Q: What surface of the target does the binder cover?

A: The target is a cytoplasmic protein from Candidatus Methanoperedenaceae. The binder, a 93-residue minibinder, lays its fourth strand along an exposed target strand, with acidic residues at one end and a partly hydrophobic patch at the other. All structures here are modeled, so every effect on binding is a prediction rather than a measurement.

Q: The target sequence is: MPVLKDIKQTIPELKPLLENDKVRLLDFKLQPGKKTAQHSHPDTAVYALNDQKLRFILPDDETKVVELKLGQAIWINAETHVVENIGKTEARGVVIELKK

The starting binder, our first reference, is: QVRLRFRFGDYEVVVESIEERRNRRGEPILRITFEVRDRNGVTWTQTRVARRVDDRSRRRPLYVFRNRGADALGRLSGEPFADAEAVRAFLAQ

Backbone model:
Amino acid sequence: MPVLKDIKQTIPELKPLLENDKVRLLDFKLQPGKKTAQHSHPDTAVYALNDQKLRFILPDDETKVVELKLGQAIWINAETHVVENIGKTEARGVVIELKK
Amino acid sequence: QVRLRFRFGDYEVVVESIEERRNRRGEPILRITFEVRDRNGVTWTQTRVARRVDDRSRRRPLYVFRNRGADALGRLSGEPFADAEAVRAFLAQ
């Protein structure tokens, strides 16, 4: 079951930009050295608005370390994670959650 | 010095390491580190972790990878492994 918007998941680093029955677009902003709270996404595309290095912290001590350049995009299957900015500057991006 | 390579869906995967270790709670785990490349050429490093589980009916502890997301590394989900060598042999198939 895809994770739907949860009122308890108020994540200041992810601000809603647009939402309809098909997608939810979020503005992502995370300061260097900071982490989000744990949250869930359905299948998601991420578009980098600058160079950034992120650590995704998953359940059971699993991680992903991703370095993105301005203009790169990645696909993330539905998952629950914490995002940490392990780079030296603010990380910016657009997150596109698919509802189906 | 990791030589195992495989494809999973649109991902190319290189196994960097397979380690038997203990987590922060002292529990035995297998930790696998992968380099992953998607079809657009973006690369990242990813870990998967299997916890040791006791199977009283079989009297043999096994390692199981529990995260079953549809990521590039789903090959390991649900398979029980005796040790790191069993994982390496499975991935080499």

How do they meet?

A: Binder T45 and T47 pair, backbone to backbone, with target V65 and T63. Binder V42 and W44 rest on the patch, while binder R48 and R51 reach the acidic end.

Q: Take V42T/V49R/A70S. V42 packs against target Q72 and I74, V49 against target E62, and the backbones of V49 and A70 hydrogen-bond to target E62 and N77. What does this variant do to binding?

A: It is predicted to impair binding. T42 keeps only I74, R49 shifts to target D61, and S70 merely grazes the target. Despite some new polar contacts, binder R48 loses its salt bridge to E62 and T47 loses hydrogen bonds to T63. The strand probably sits less well, though no single mutation can be blamed.

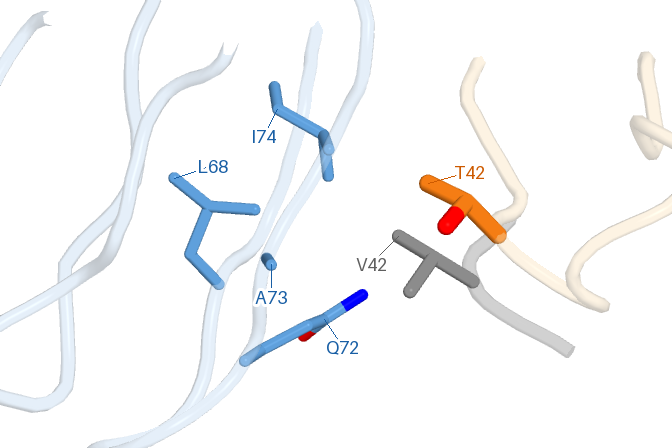
V42T beside target L68, Q72, A73 and I74, with the old side chain gray, the new one orange and target residues blue. Dashes in these pictures mark polar contacts in a single prediction; the text goes by what most predictions agree on, which may be fewer bonds.

Q: In D38A/R48E/V49I, D38 brushes target A73, R48 forms a salt bridge with target E62, and V49 also contacts E62. Does this bring stronger binding than the reference?

A: No, predicted binding weakens greatly, and the binder has no reliable placement. A glutamate facing E62 would turn attraction into repulsion, a plausible cause among the three changes.

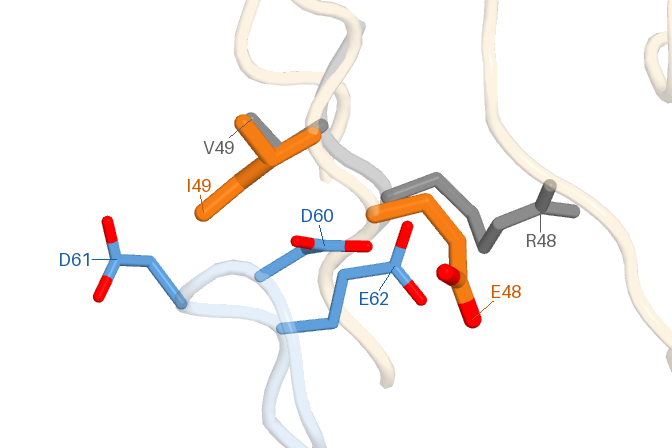
V49I and R48E near target D60, D61 and E62, with the variant laid onto the earlier pose.

Q: R39A shortens a loop residue with no lasting target contact. Which way does binding move?

A: Nowhere; the prediction stays about flat. A39 makes no lasting contact either, so this arginine seems to contribute little.

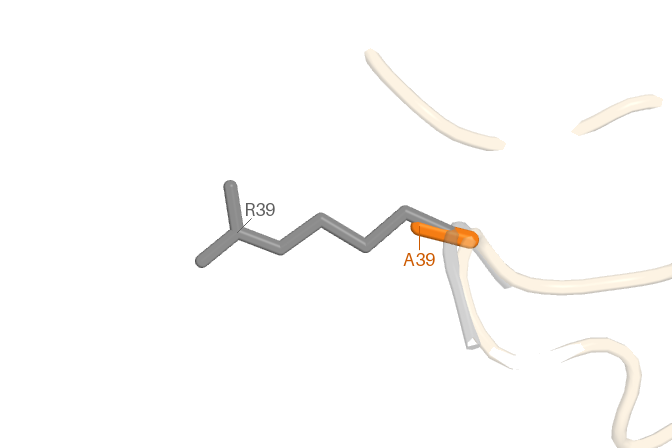
R39A, with no target residue close enough to draw.

Q: Consider R51N/R66Y/D71T. R51 has a salt bridge to target D60, R66 grazes D60, and D71 grazes target N77. Would the complex be more or less stable?

A: Much less stable, by prediction. Y66 packs against D60, but N51 and T71 make no steady contact. Binder R48 and V49 also lose their polar links to target E62. Weaker charge pairing at the acidic end is a likely explanation.

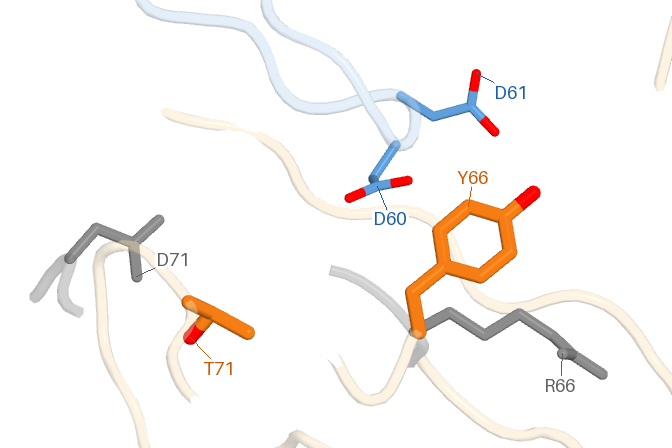
R66Y and D71T with target D60 and D61, the old binder laid onto the new pose.

Q: Y11H/R48Q/N67L changes the arginine paired with target E62 and two residues without steady target contacts. Should we expect the binder to improve?

A: No, expect a large decline. The model cannot settle on a bound position. Glutamine cannot form the salt bridge, which may explain this, although the other mutations could affect the binder's fold.

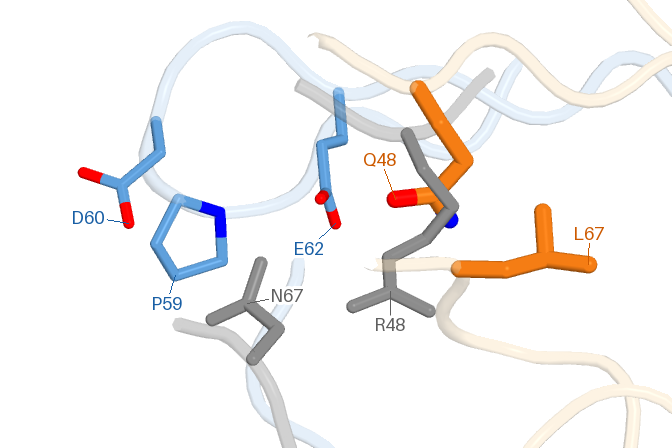
R48Q and N67L near target P59, D60 and E62.

Q: What does D38E/V42I/V49A do to binding? D38 skims target A73, V42 lies on target Q72 and I74, and V49 packs against and hydrogen-bonds to target E62.

A: It leaves predicted binding about unchanged. E38 has no steady contact, I42 additionally reaches target L68, and A49 gives up the packing but keeps the backbone hydrogen bond. That bond needs no particular side chain, which may be why alanine is tolerated here.

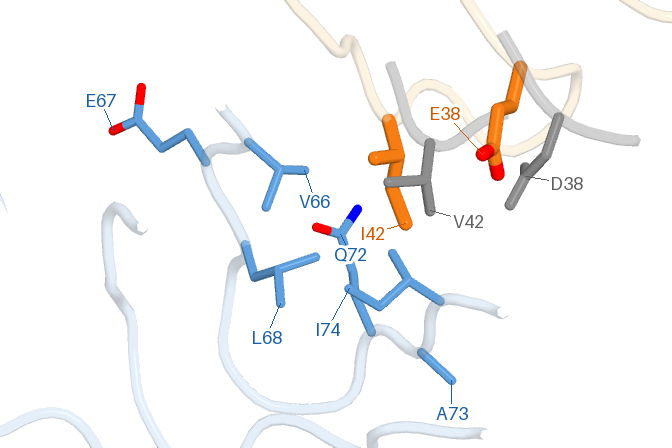
V42I and D38E beside the target stretch that includes L68, Q72, A73 and I74.

Q: With D38N/R48Q/R51S, we change that light contact with target A73 and the arginines paired with target E62 and D60. Does stronger binding result?

A: No, the computed binding is far weaker. N38 still brushes A73 and Q48 lies against E62, but S51 has no steady contact, and both salt bridges are gone. Neutral polar groups appear to be poor substitutes for positive charge here.

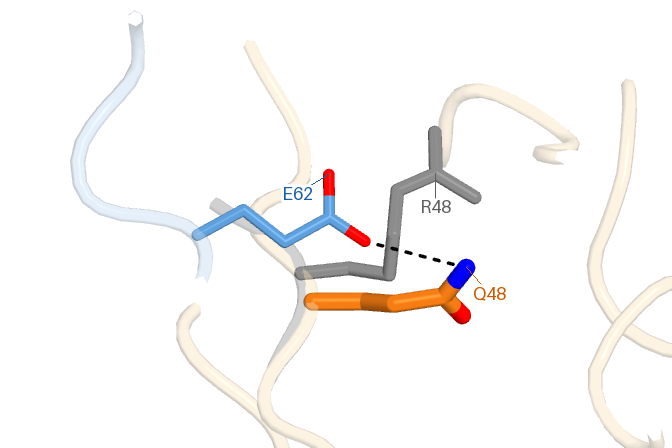
R48Q next to target E62.

Q: In V42I/T47I/R48Y, V42 touches target Q72 and I74, T47 hydrogen-bonds to target T63 through backbone and side chain, and R48 pairs with target E62. In which direction does binding go?

A: Sharply downward in the prediction. I42 keeps its contacts and I47 keeps only the backbone pairing. Y48 packs against E62 without a salt bridge, and binder V49 loses hold of E62. Since V42I also appears in a neutral variant, suspicion falls on the other two, especially the lost charge.

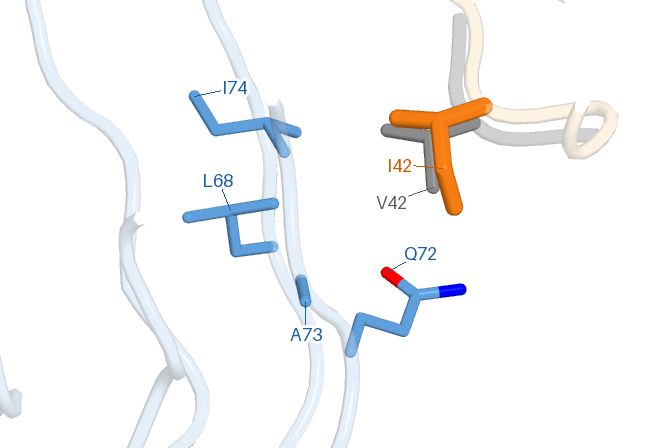
V42I against target L68, Q72, A73 and I74.

Q: Now W44E/T45F/V49Y. W44 lies across target K64 and V66, T45 pairs with the backbone of target V65, and V49 contacts target E62. Would this make the complex more or less stable?

A: Far less stable in the model, with no dependable bound arrangement. Glutamate removes the broad tryptophan ring, and two new aromatics may crowd the paired strands, but these effects cannot be separated.

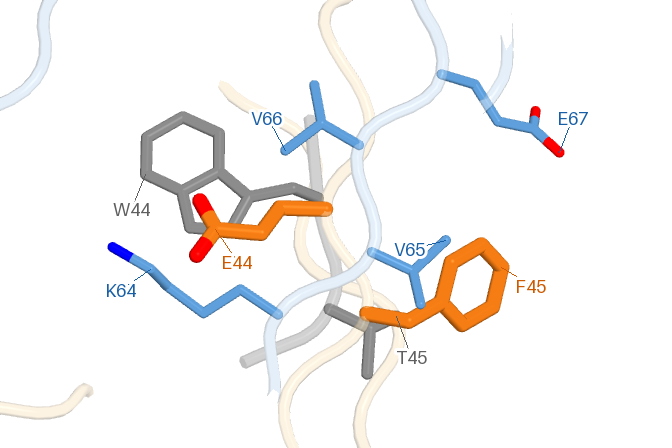
W44E and T45F near target K64, V65, V66 and E67.

Q: S57 sits in a binder loop with no steady target contact. Should we expect improvement from S57A?

A: No, expect no meaningful change. A57 also stays off the target. The hydrogen bond from binder A70 to target N77 disappears, apparently at little cost.

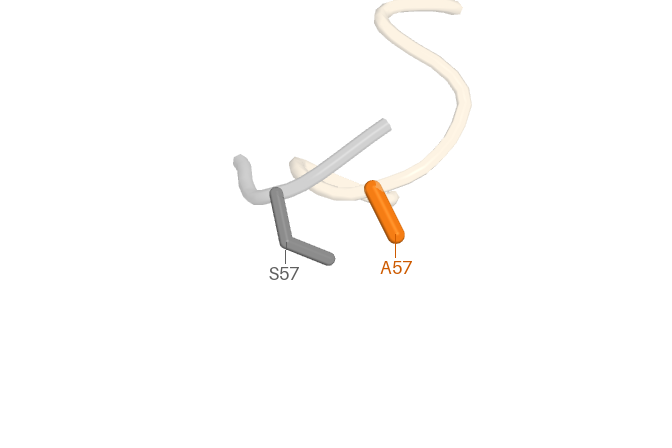
S57A, with the old binder laid onto the new pose and no target residue close enough to draw.

Q: Q46 packs against target K64. Explain what Q46M does to binding.

A: It is predicted to enhance binding, and this variant becomes the reference. M46 still packs against K64, and may suit the hydrocarbon stem of that lysine better than an amide does. Nearby, binder V42 gains target L68 and W44 gains target F56, while binder R66 settles against target D60. The bond from A70 to N77 is lost.

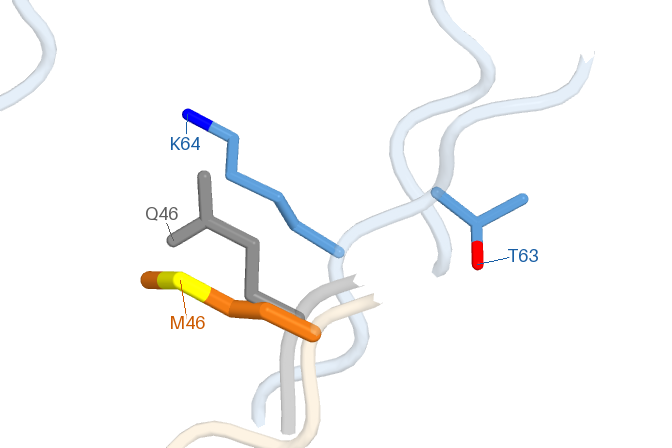
Q46M beside target T63 and K64.

Q: With M46 in place, does N40D give stronger binding than the reference? N40 is a loop residue lightly touching target A73, I74 and W75.

A: No, modeled binding weakens. D40 only grazes target Q72, and a charge may be unwelcome beside this largely nonpolar patch. Farther away, binder R24 loses a salt bridge to target D61 and R66 stops packing on D60, hinting at a shifted fit.

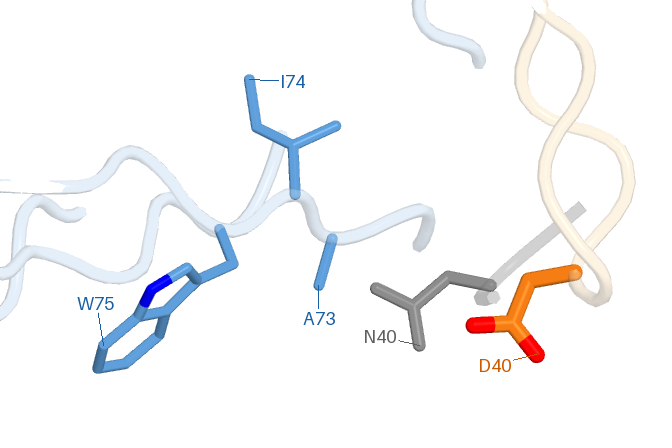
N40D near target A73, I74 and W75.

Q: Take V42N/R68Y/A70L. In this reference, V42 packs against target L68, Q72 and I74, binder R68 has a salt bridge to target E62, and A70 brushes target N77. Which way does binding move?

A: Steeply downward, as predicted, and no trustworthy docking emerges. The variant puts a polar group on a hydrophobic patch and removes a positive charge from the acidic end. Either could be responsible, as could the added bulk at position 70.

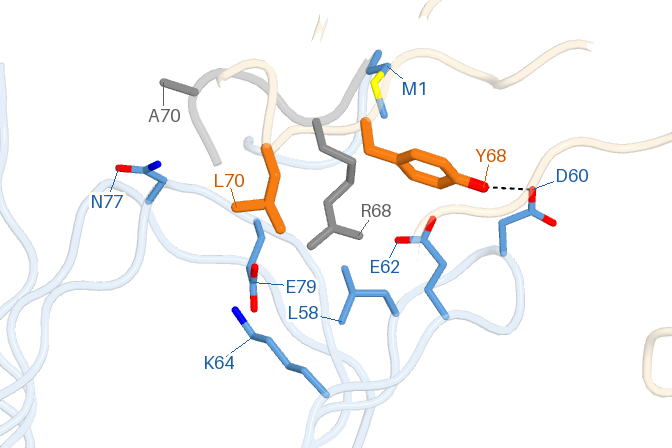
R68Y and A70L near target residues including D60, E62, K64, N77 and E79.

Q: L73, in a binder loop, has no lasting target contact. Would L73S leave the complex more or less stable?

A: About equally stable, according to the model. S73 stays clear of the target too. Binder T47 loses a hydrogen bond to the backbone of target T63, suggesting that this bond is dispensable.

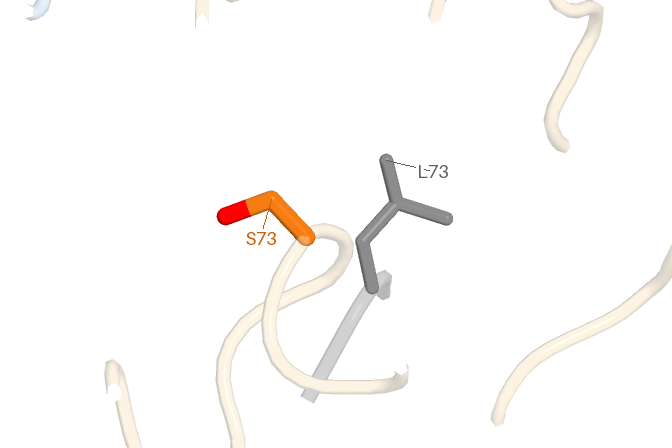
L73S, with no target residue close enough to draw.

Q: Consider L30I/M46Q/T47V. L30 makes no steady target contact, M46 packs against target K64, and T47 hydrogen-bonds to target T63 through backbone and side chain. Should we expect the binder to improve?

A: Yes, improvement is expected, and this becomes the reference. I30 stays off the target, Q46 packs against K64, and V47 keeps only the backbone pairing. Binder R48 now also packs against target E62, and N67 gains packing and a hydrogen bond with target P59, while the extra packing seen with Q46M goes. Valine favors strands and may steady this one, though the three mutations are not separated here.

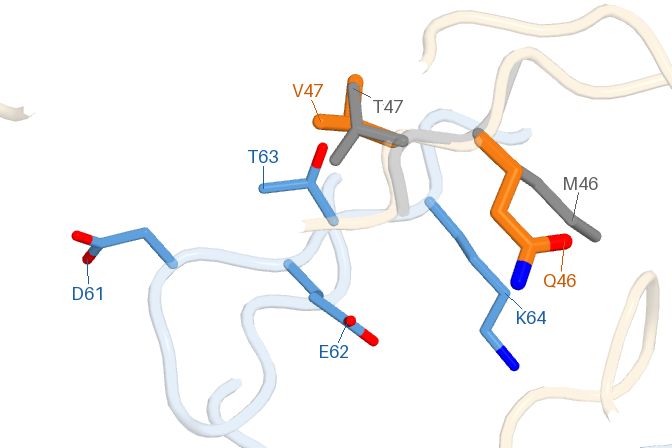
T47V and M46Q along target D61, E62, T63 and K64.

Q: V47 pairs with the backbone of target T63. What does V47S do to binding?

A: It is predicted to impair binding. S47 keeps the pairing and adds a hydrogen bond to the T63 backbone, and binder R31 and R68 gain polar contacts. However, binder N67 loses target P59 and E62. A branched, strand-favoring side chain seems more useful here than a hydroxyl, although branching does not rescue the earlier variant containing T47I.

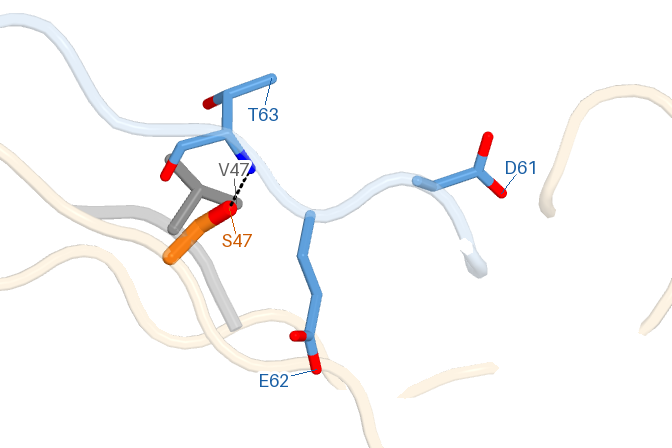
V47S beside target D61, E62 and T63.

Q: Which design comes out best overall?

A: The L30I/M46Q/T47V variant. Since position 46 returns to glutamine, it differs from the start only by L30I/T47V. Its interface is confidently modeled, and it is predicted to bind better than the starting design.

Its sequence is: QVRLRFRFGDYEVVVESIEERRNRRGEPIIRITFEVRDRNGVTWTQVRVARRVDDRSRRRPLYVFRNRGADALGRLSGEPFADAEAVRAFLAQ

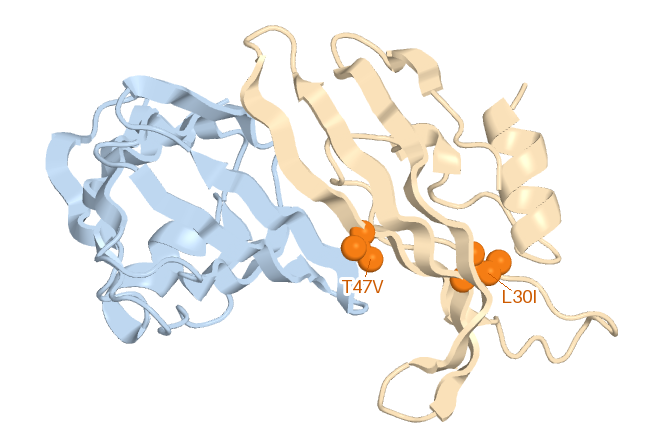
The final complex, with the target pale blue, the binder pale orange and side chains that differ from the start as orange spheres.

Q: So what does this target want from a binder?

A: The predictions favor a strand paired through binder positions 45 and 47 with target V65 and T63, with valine preferred to serine at 47. They favor positive charge at the acidic end: in the best design, binder R24, R48 and R51 meet target D61, E62 and D60, supported by N67 on target P59 and E62. Every variant replacing R48 or R51 is predicted to be far worse, though each carries other mutations too.

At the other end, they favor valine or isoleucine at binder position 42, a broad ring such as W44 over target K64 and V66, and methionine or glutamine at 46 against K64. Valine or alanine at 49 keeps the backbone bond to E62, while binder positions 39, 57 and 73 tolerate the smaller residues tried. The predictions argue against an acid at 40 and, less directly, against polar residues at 42, acids at 44 or 48, and bulky side chains at 45 or 49.